Interviewer: The starting design is a 69-residue minibinder against a bacterial methylated-DNA--[protein]-cysteine S-methyltransferase.

Target: MSTRRIRFSVVPSPLGLLLVAATERGVCNVRLGATAIALEMGLRAEFPFAEFERDDAGLAAWASALGRVSEGLPPGLEHPLDVPASRFRRRVWEALRAIPRGQTRTYADVASALGRPRAARAVGQACAANPVALLVPCHRVVPAAGGAGGYRWGSQRKRALLRAESGRASGPRDLCPAGALAR

Starting design: MKKFTKEEIEKIKEGLKPKKKENPKKAQEILDYLENGQPGLSEEEYVENIILMLWWFSRDFYDRFLKNR

Here is the predicted structure of the unmutated complex.
């Protein structure tokens, strides 16, 4: 009983490789990166006490749902999360999941929604600690000064996610006359 | 992130007693970490690591005492 394993799978996505990992209770980690080796090393570093088992077949439905999310679509199935965290981190991540696809909030907006209007920096730290990319949508939180800001998985992936979720191709009217979406 | 209080530390030690019989090596690792910490970690990192260990090693204790801390 105490020799539980975290199951994981690595699949391609428009954002590079995607790793999904789960316990028997639900998804506990989602990572984005360039190589399977780096993703697996990151998973092991996040749960250094755990044992791991690759399980592509058992995780195929969640991997497919995450593929849809990486393209800006809803996941299309239930995805219970099994994530350890303090209450504050948990409250932040729950608030992030309430941000509708296609919308954004500032860090201060999230802090105010939690009844902690001066906690924007702590919200940012909780976003950086997010173990479940995509399903806990910290990419939807942006700085008040403008721009997409940083992202644990790289600002380029964050901008791609935000663009995909808006449902908009780069249109001439939404870009400078040169036609590029800069961000 | 709040430090663990002395009361919380004693509850963690008590919650680990059944696990000492089942998996004494892991229970001792958590106790050692609880007592000594790890150089270079902030207080927040220390607390989150303990929560993570108990989430994995002692899920019933985590669900009852740590999940809403």
């Amino acid at each position: 009983m105490s020799t539980r394993r975290i199951r994981f799978s690595v699949v391609p996505s428009p954002l590079g490789l995607l790793l999904v990992a789960a316990t028997e209770r639900g998804v506990c980690n989602v990572r984005l990166g360039a190589t399977a080796i780096a993703l697996e090393m990151g998973l092991r570093a996040e749960f250094p006490f755990a044992e791991f088992e690759r399980d592509d077949a058992g995780l195929a439905a969640w991997a497919s749902a995450l593929g849809r999310v990486s393209e800006g679509l809803p996941p299309g199935l239930e995805h219970p999360l099994d994530v350890p965290a303090s209450r504050f981190r948990r409250r932040v991540w729950e608030a992030l999941r309430a941000i509708p696809r296609g919308q954004t909030r500032t860090y201060a907006d999230v802090a105010s929604a939690l009844g902690r209007p001066r906690a924007a920096r702590a919200v940012g730290q909780a976003c950086a600690a997010n173990p479940v990319a995509l399903l806990v949508p910290c990419h939807r939180v942006v700085p008040a000064a403008g721009g997409a800001g940083g992202y644990r998985w790289g600002s380029q992936r964050k901008r791609a996610l935000l663009r995909a979720e808006s449902g908009r191709a780069s249109g001439p009217r939404d870009l400078c006359p040169a036609g590029a979406l800069a961000r | 992130m709040k430090k663990f209080t002395k009361e919380e530390i004693e509850k963690i030690k008590e919650g680990l007693k059944p696990k000492k019989k089942e998996n004494p090596k892991k229970a001792q690792e958590i106790l050692d970490y609880l007592e000594n910490g790890q150089p270079g970690l902030s207080e927040e990192e220390y607390v989150e690591n303990i929560i993570l260990m108990l989430w994995w090693f002692s899920r019933d204790f985590y669900d009852r005492f740590l999940k809403n801390r």

How does it sit?

Designer: Its third helix does most of the work. Binder W55 and W56 lie against a patch including target I6, F47, F49 and P84, while binder E44 and E48 pair with target R89. The fourth helix adds polar contacts with target R25, D82 and R90. All structures and binding effects here come from computation, not measurement.

Interviewer: What does L to T at position 52 do?

Designer: Predicted affinity rises, making this candidate the incumbent, our running best. Threonine keeps target F47 and P84 but releases F49, which now meets binder E29 and I30 and forms a backbone hydrogen bond with binder W56. The smaller side chain may give that ring room to settle.

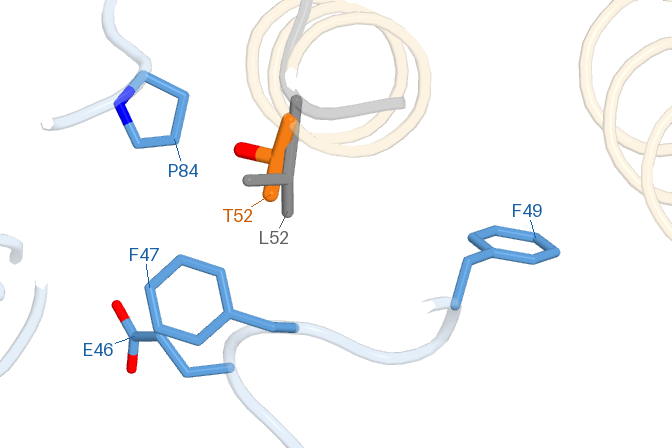
L to T at position 52, old side chain gray and new orange, with target E46, F47, F49 and P84 in blue. Each close-up shows one of several predicted models, with close polar atoms joined by dashes; the discussion ignores those that don't recur across predictions.

Interviewer: And Q to G at position 38?

Designer: Predicted affinity is essentially unchanged, so the incumbent stays. Neither residue makes lasting contact with the target from this loop.

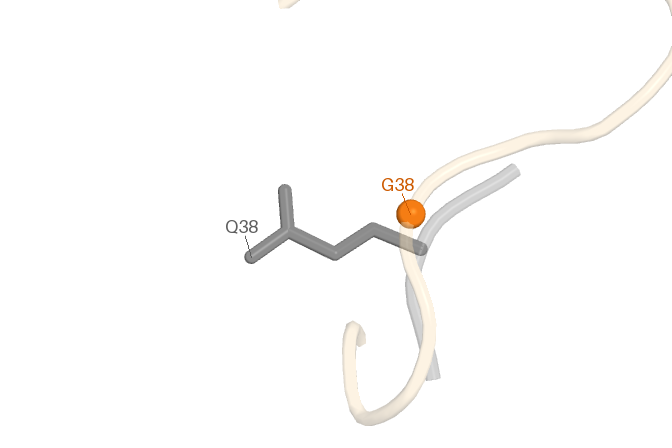
Q to G at position 38, with no target residue near enough to draw.

Interviewer: K to F at position 26, with E to H at position 48?

Designer: Predicted affinity falls. Binder F26 still rests on target F49. Histidine hydrogen-bonds to target R89 but gives up glutamate's salt bridge there and its hydrogen bonds to target S86. That may be the cost, though neither change is tested alone.

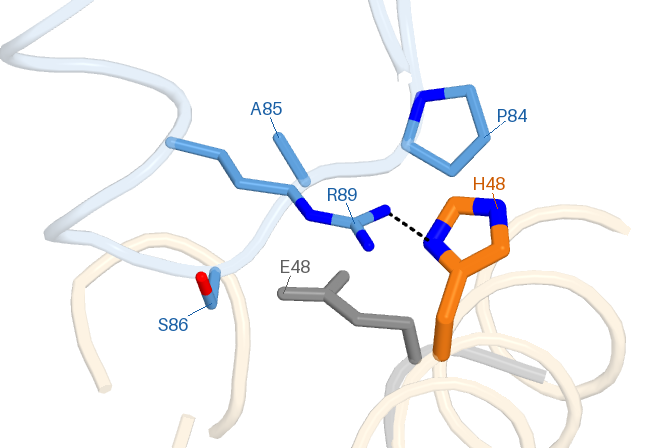
E to H at position 48, beside target S86 and R89.

Interviewer: What about E to L at position 29 and M to Q at position 53?

Designer: With that pair, predicted affinity falls. Both still touch target F49, and glutamine also reaches P48, but binder E44 loses target R89, binder I51 loses target A85, and binder W56 loses its hydrogen bond to target F49. Either change could be responsible.

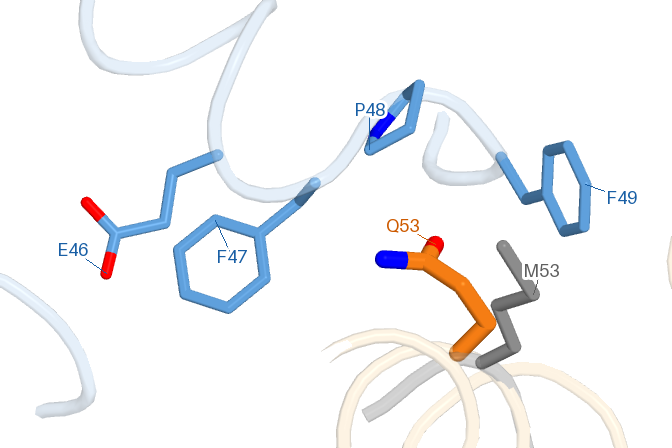
M to Q at position 53, near target F47, P48 and F49.

Interviewer: Y to D at position 62?

Designer: Predicted affinity falls sharply. This fourth-helix tyrosine hydrogen-bonds to target R90. Aspartate might seem a natural partner for arginine, but the candidate cannot be placed reliably on the target. Tyrosine's reach or ring may be needed.

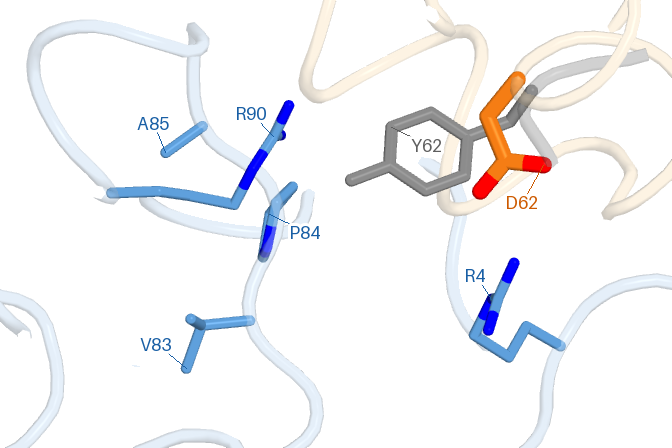
Y to D at position 62, with target P84, A85 and R90.

Interviewer: How does W to F at position 55 fare?

Designer: There is a large fall in predicted affinity. Tryptophan nestles among target T23, C28, F47 and P84 and hydrogen-bonds to D82. With phenylalanine, no dependable binding arrangement emerges, plausibly because it fills less space and cannot donate that bond.

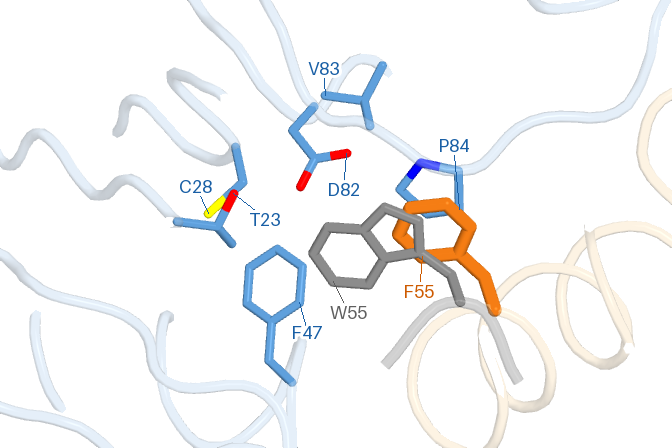
W to F at position 55, among target T23, C28, F47, D82 and P84.

Interviewer: And I to K at position 51?

Designer: Predicted affinity falls steeply. Isoleucine lies against target A85 and S86, whereas the lysine candidate's placement is uncertain. A positive charge probably suits this spot poorly, with target arginines nearby.

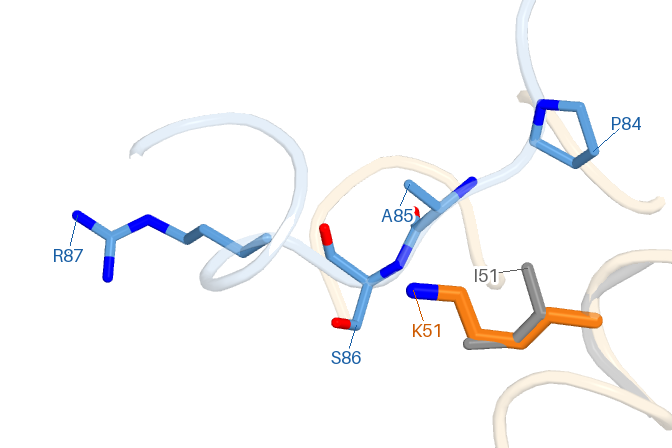
I to K at position 51, overlaid on the incumbent's pose beside target A85, S86 and R87.

Interviewer: Y to M at position 62, plus R to W at position 69?

Designer: Predicted affinity falls. Neither new residue holds the target steadily. The tyrosine's hydrogen bond to target R90 goes, as do backbone hydrogen bonds linking binder R69 to target R87 and binder K67 to target R90. Together, the changes seem to loosen the binder's tail.

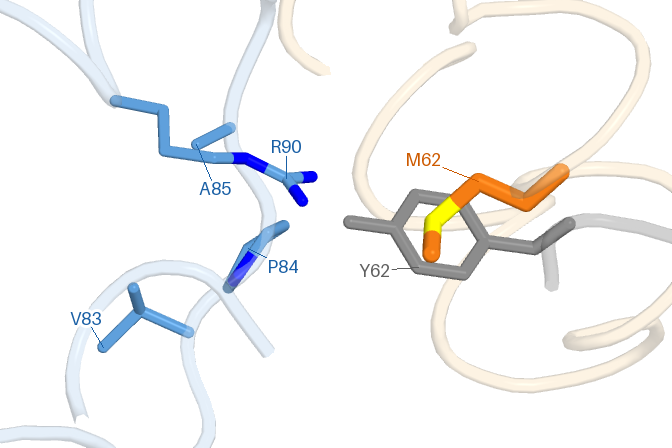
Y to M at position 62, near target P84, A85 and R90.

Interviewer: What of I to E at position 51 with W to E at position 55?

Designer: Predicted affinity falls a long way, and the modelled complex is unreliable. The original residues cover a largely nonpolar surface including target F47, P84 and A85. Burying carboxylates there, near target D82, is probably costly.

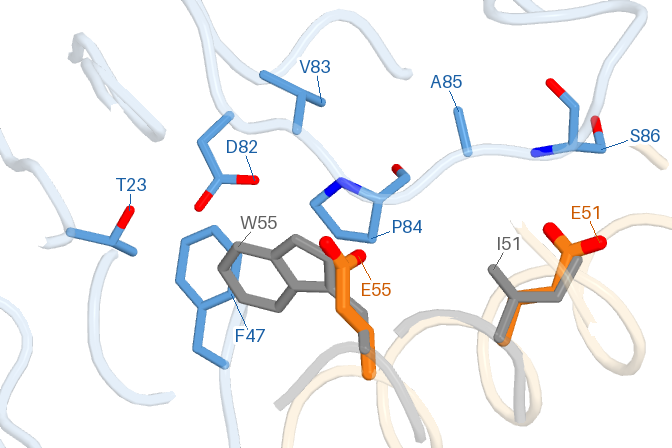
I to E at position 51 and W to E at position 55, overlaid on the incumbent's pose near target F47, D82, P84 and A85.

Interviewer: M to W at position 53?

Designer: Predicted affinity rises, and the change joins T52 in the incumbent. Methionine touches only target F49, while tryptophan spans P48 as well. Binder K26 also gains a salt bridge to target E51, and binder W55 reaches target I6. Since glutamine reaches P48 too, the benefit may lie in the broad ring's fit.

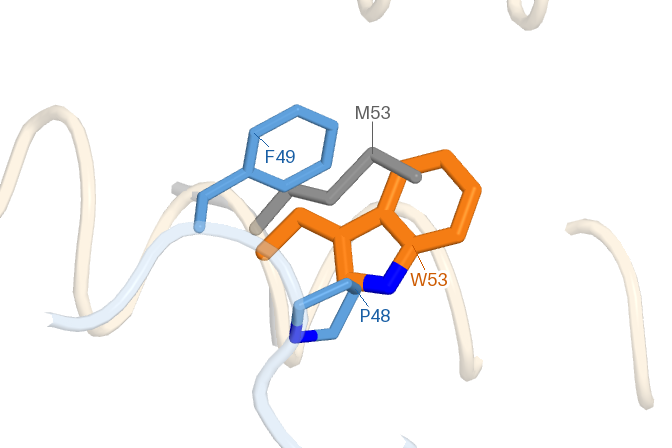
M to W at position 53, beside target P48 and F49.

Interviewer: How about Y to S at position 62?

Designer: Predicted affinity falls heavily. Serine loses the hydrogen bond to target R90 and finds no lasting replacement, and the binder's new contacts with target P48 and I6 disappear. A hydroxyl on so short a side chain apparently cannot stand in for tyrosine.

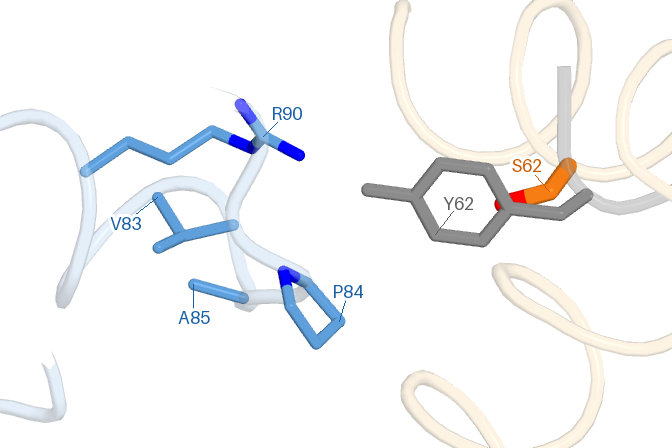
Y to S at position 62, with target P84, A85 and R90.

Interviewer: E to A at position 29, together with L to I at position 41?

Designer: Predicted affinity rises, so both enter the incumbent. Alanine, in the second helix, touches target F49 as glutamate does, and binder loop position 41 has no stable target contact either way. The contacts don't explain the gain, and neither change can take sole credit.

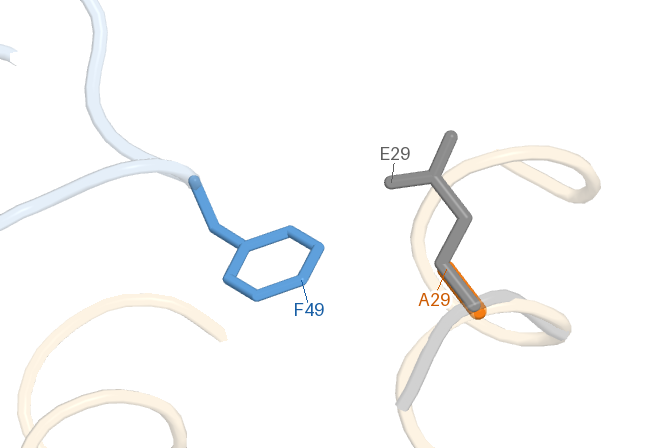
E to A at position 29, beside target F49.

Interviewer: R to M at position 59 and R to L at position 69?

Designer: Predicted affinity falls sharply, with no trustworthy placement. In the incumbent, R59 lies along target R25 and forms a salt bridge with D82, while binder R69 only grazes target R87. Losing the bridge is the likelier cause, but this pair cannot establish that.

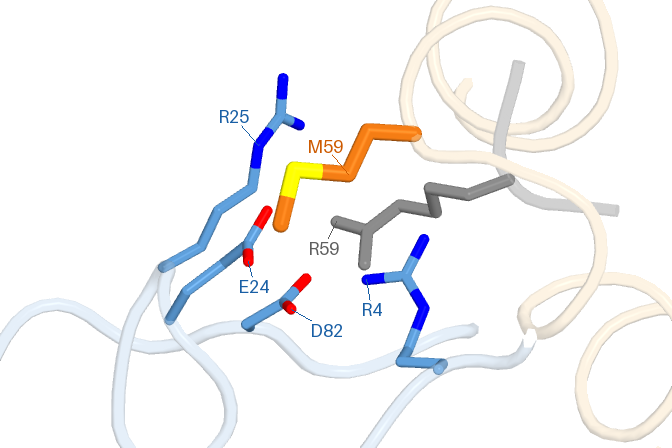
R to M at position 59, near target R4, R25 and D82.

Interviewer: What happens with I to W at position 30?

Designer: A steep fall in predicted affinity follows. Isoleucine sits against target F49, but tryptophan hardly brushes it. Binder A29, E44 and W53 also lose target F49, R89 and P48, respectively. The ring is probably too bulky here.

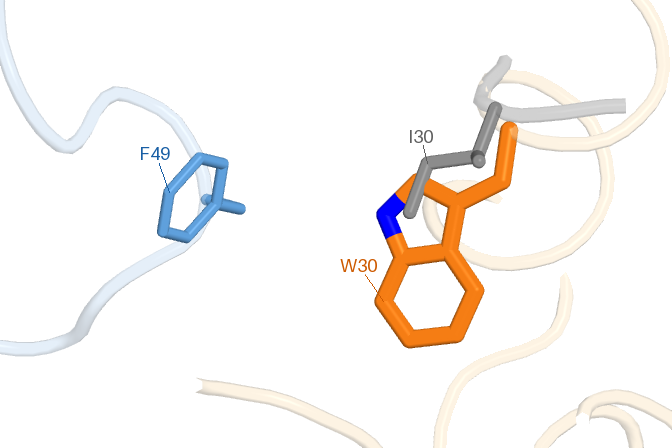
I to W at position 30, beside target F49.

Interviewer: R to T at position 59?

Designer: Predicted affinity falls greatly. Threonine forms hydrogen bonds with target S2 and R4, but the bridge to D82 is gone, and binder I30 and W53 leave target F49. New contacts near the target's N-terminus apparently don't compensate.

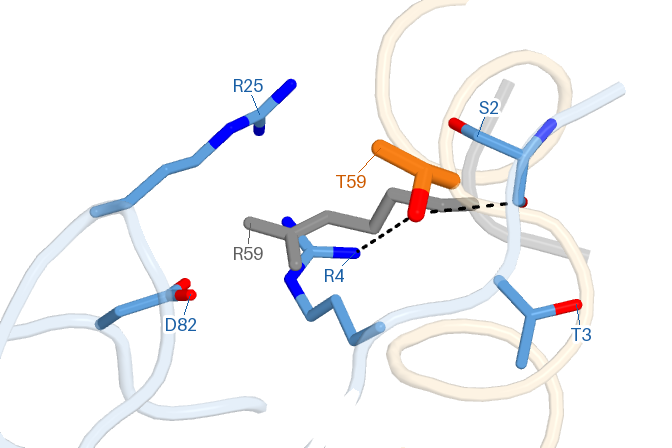
R to T at position 59, with target S2, R4, R25 and D82.

Interviewer: And R to P at position 59?

Designer: Again, predicted affinity falls far. Proline rests against target S2, T3 and R4 without bridging to D82, and binder W56 loses its hydrogen bonds to target R4 and F49. Proline may strain the helix, but the missing positive charge is common to every replacement here.

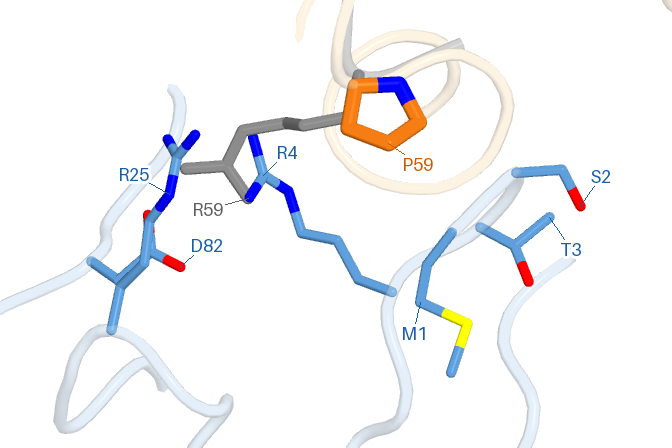
R to P at position 59, with target S2, T3, R4 and D82.

Interviewer: K to R at position 26?

Designer: Predicted affinity falls, so lysine stays. Both residues lie against target F49, hydrogen-bond to its backbone and pair with target E51, so the contacts leave the difference unexplained.

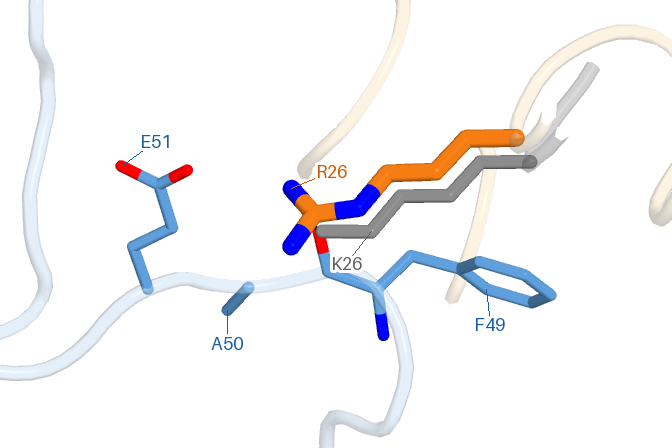
K to R at position 26, near target F49, A50 and E51.

Interviewer: Which design comes out best overall?

Designer: The incumbent carrying E to A at position 29, L to I at position 41, L to T at position 52 and M to W at position 53. Its predicted affinity is far above the starting design's, and its interface is modelled with confidence.

Final design: MKKFTKEEIEKIKEGLKPKKKENPKKAQAILDYLENGQPGISEEEYVENIITWLWWFSRDFYDRFLKNR

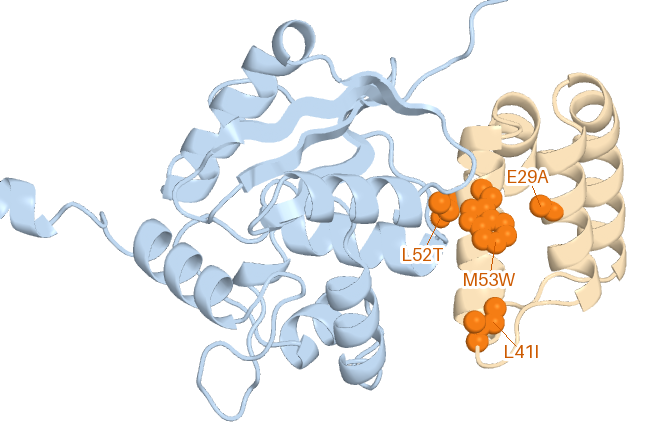
The final complex, target pale blue and binder pale orange, with side chains that differ from the start as orange spheres.

Interviewer: So what does this target want from a binder?

Designer: The predictions favor a closely fitted, mostly nonpolar center: binder W55 against target F47 and P84 and bonded to D82, with binder I51 on target A85 and S86. Binder W56 also makes broad contact, though it is never varied. Around target F49, the preferred size depends on position, with the binder offering a small T52, a broad W53, a moderate I30 and lysine at 26.

At the edges, they favor binder R59 paired with target D82, despite neighboring target arginines, and binder Y62 reaching target R90. Binder E48 against target S86 and R89 also looks useful, on less direct evidence. They point away from charge at binder position 51, shrinking W55, tryptophan at 30, and replacing R59 or Y62, even where the substitute makes new contacts.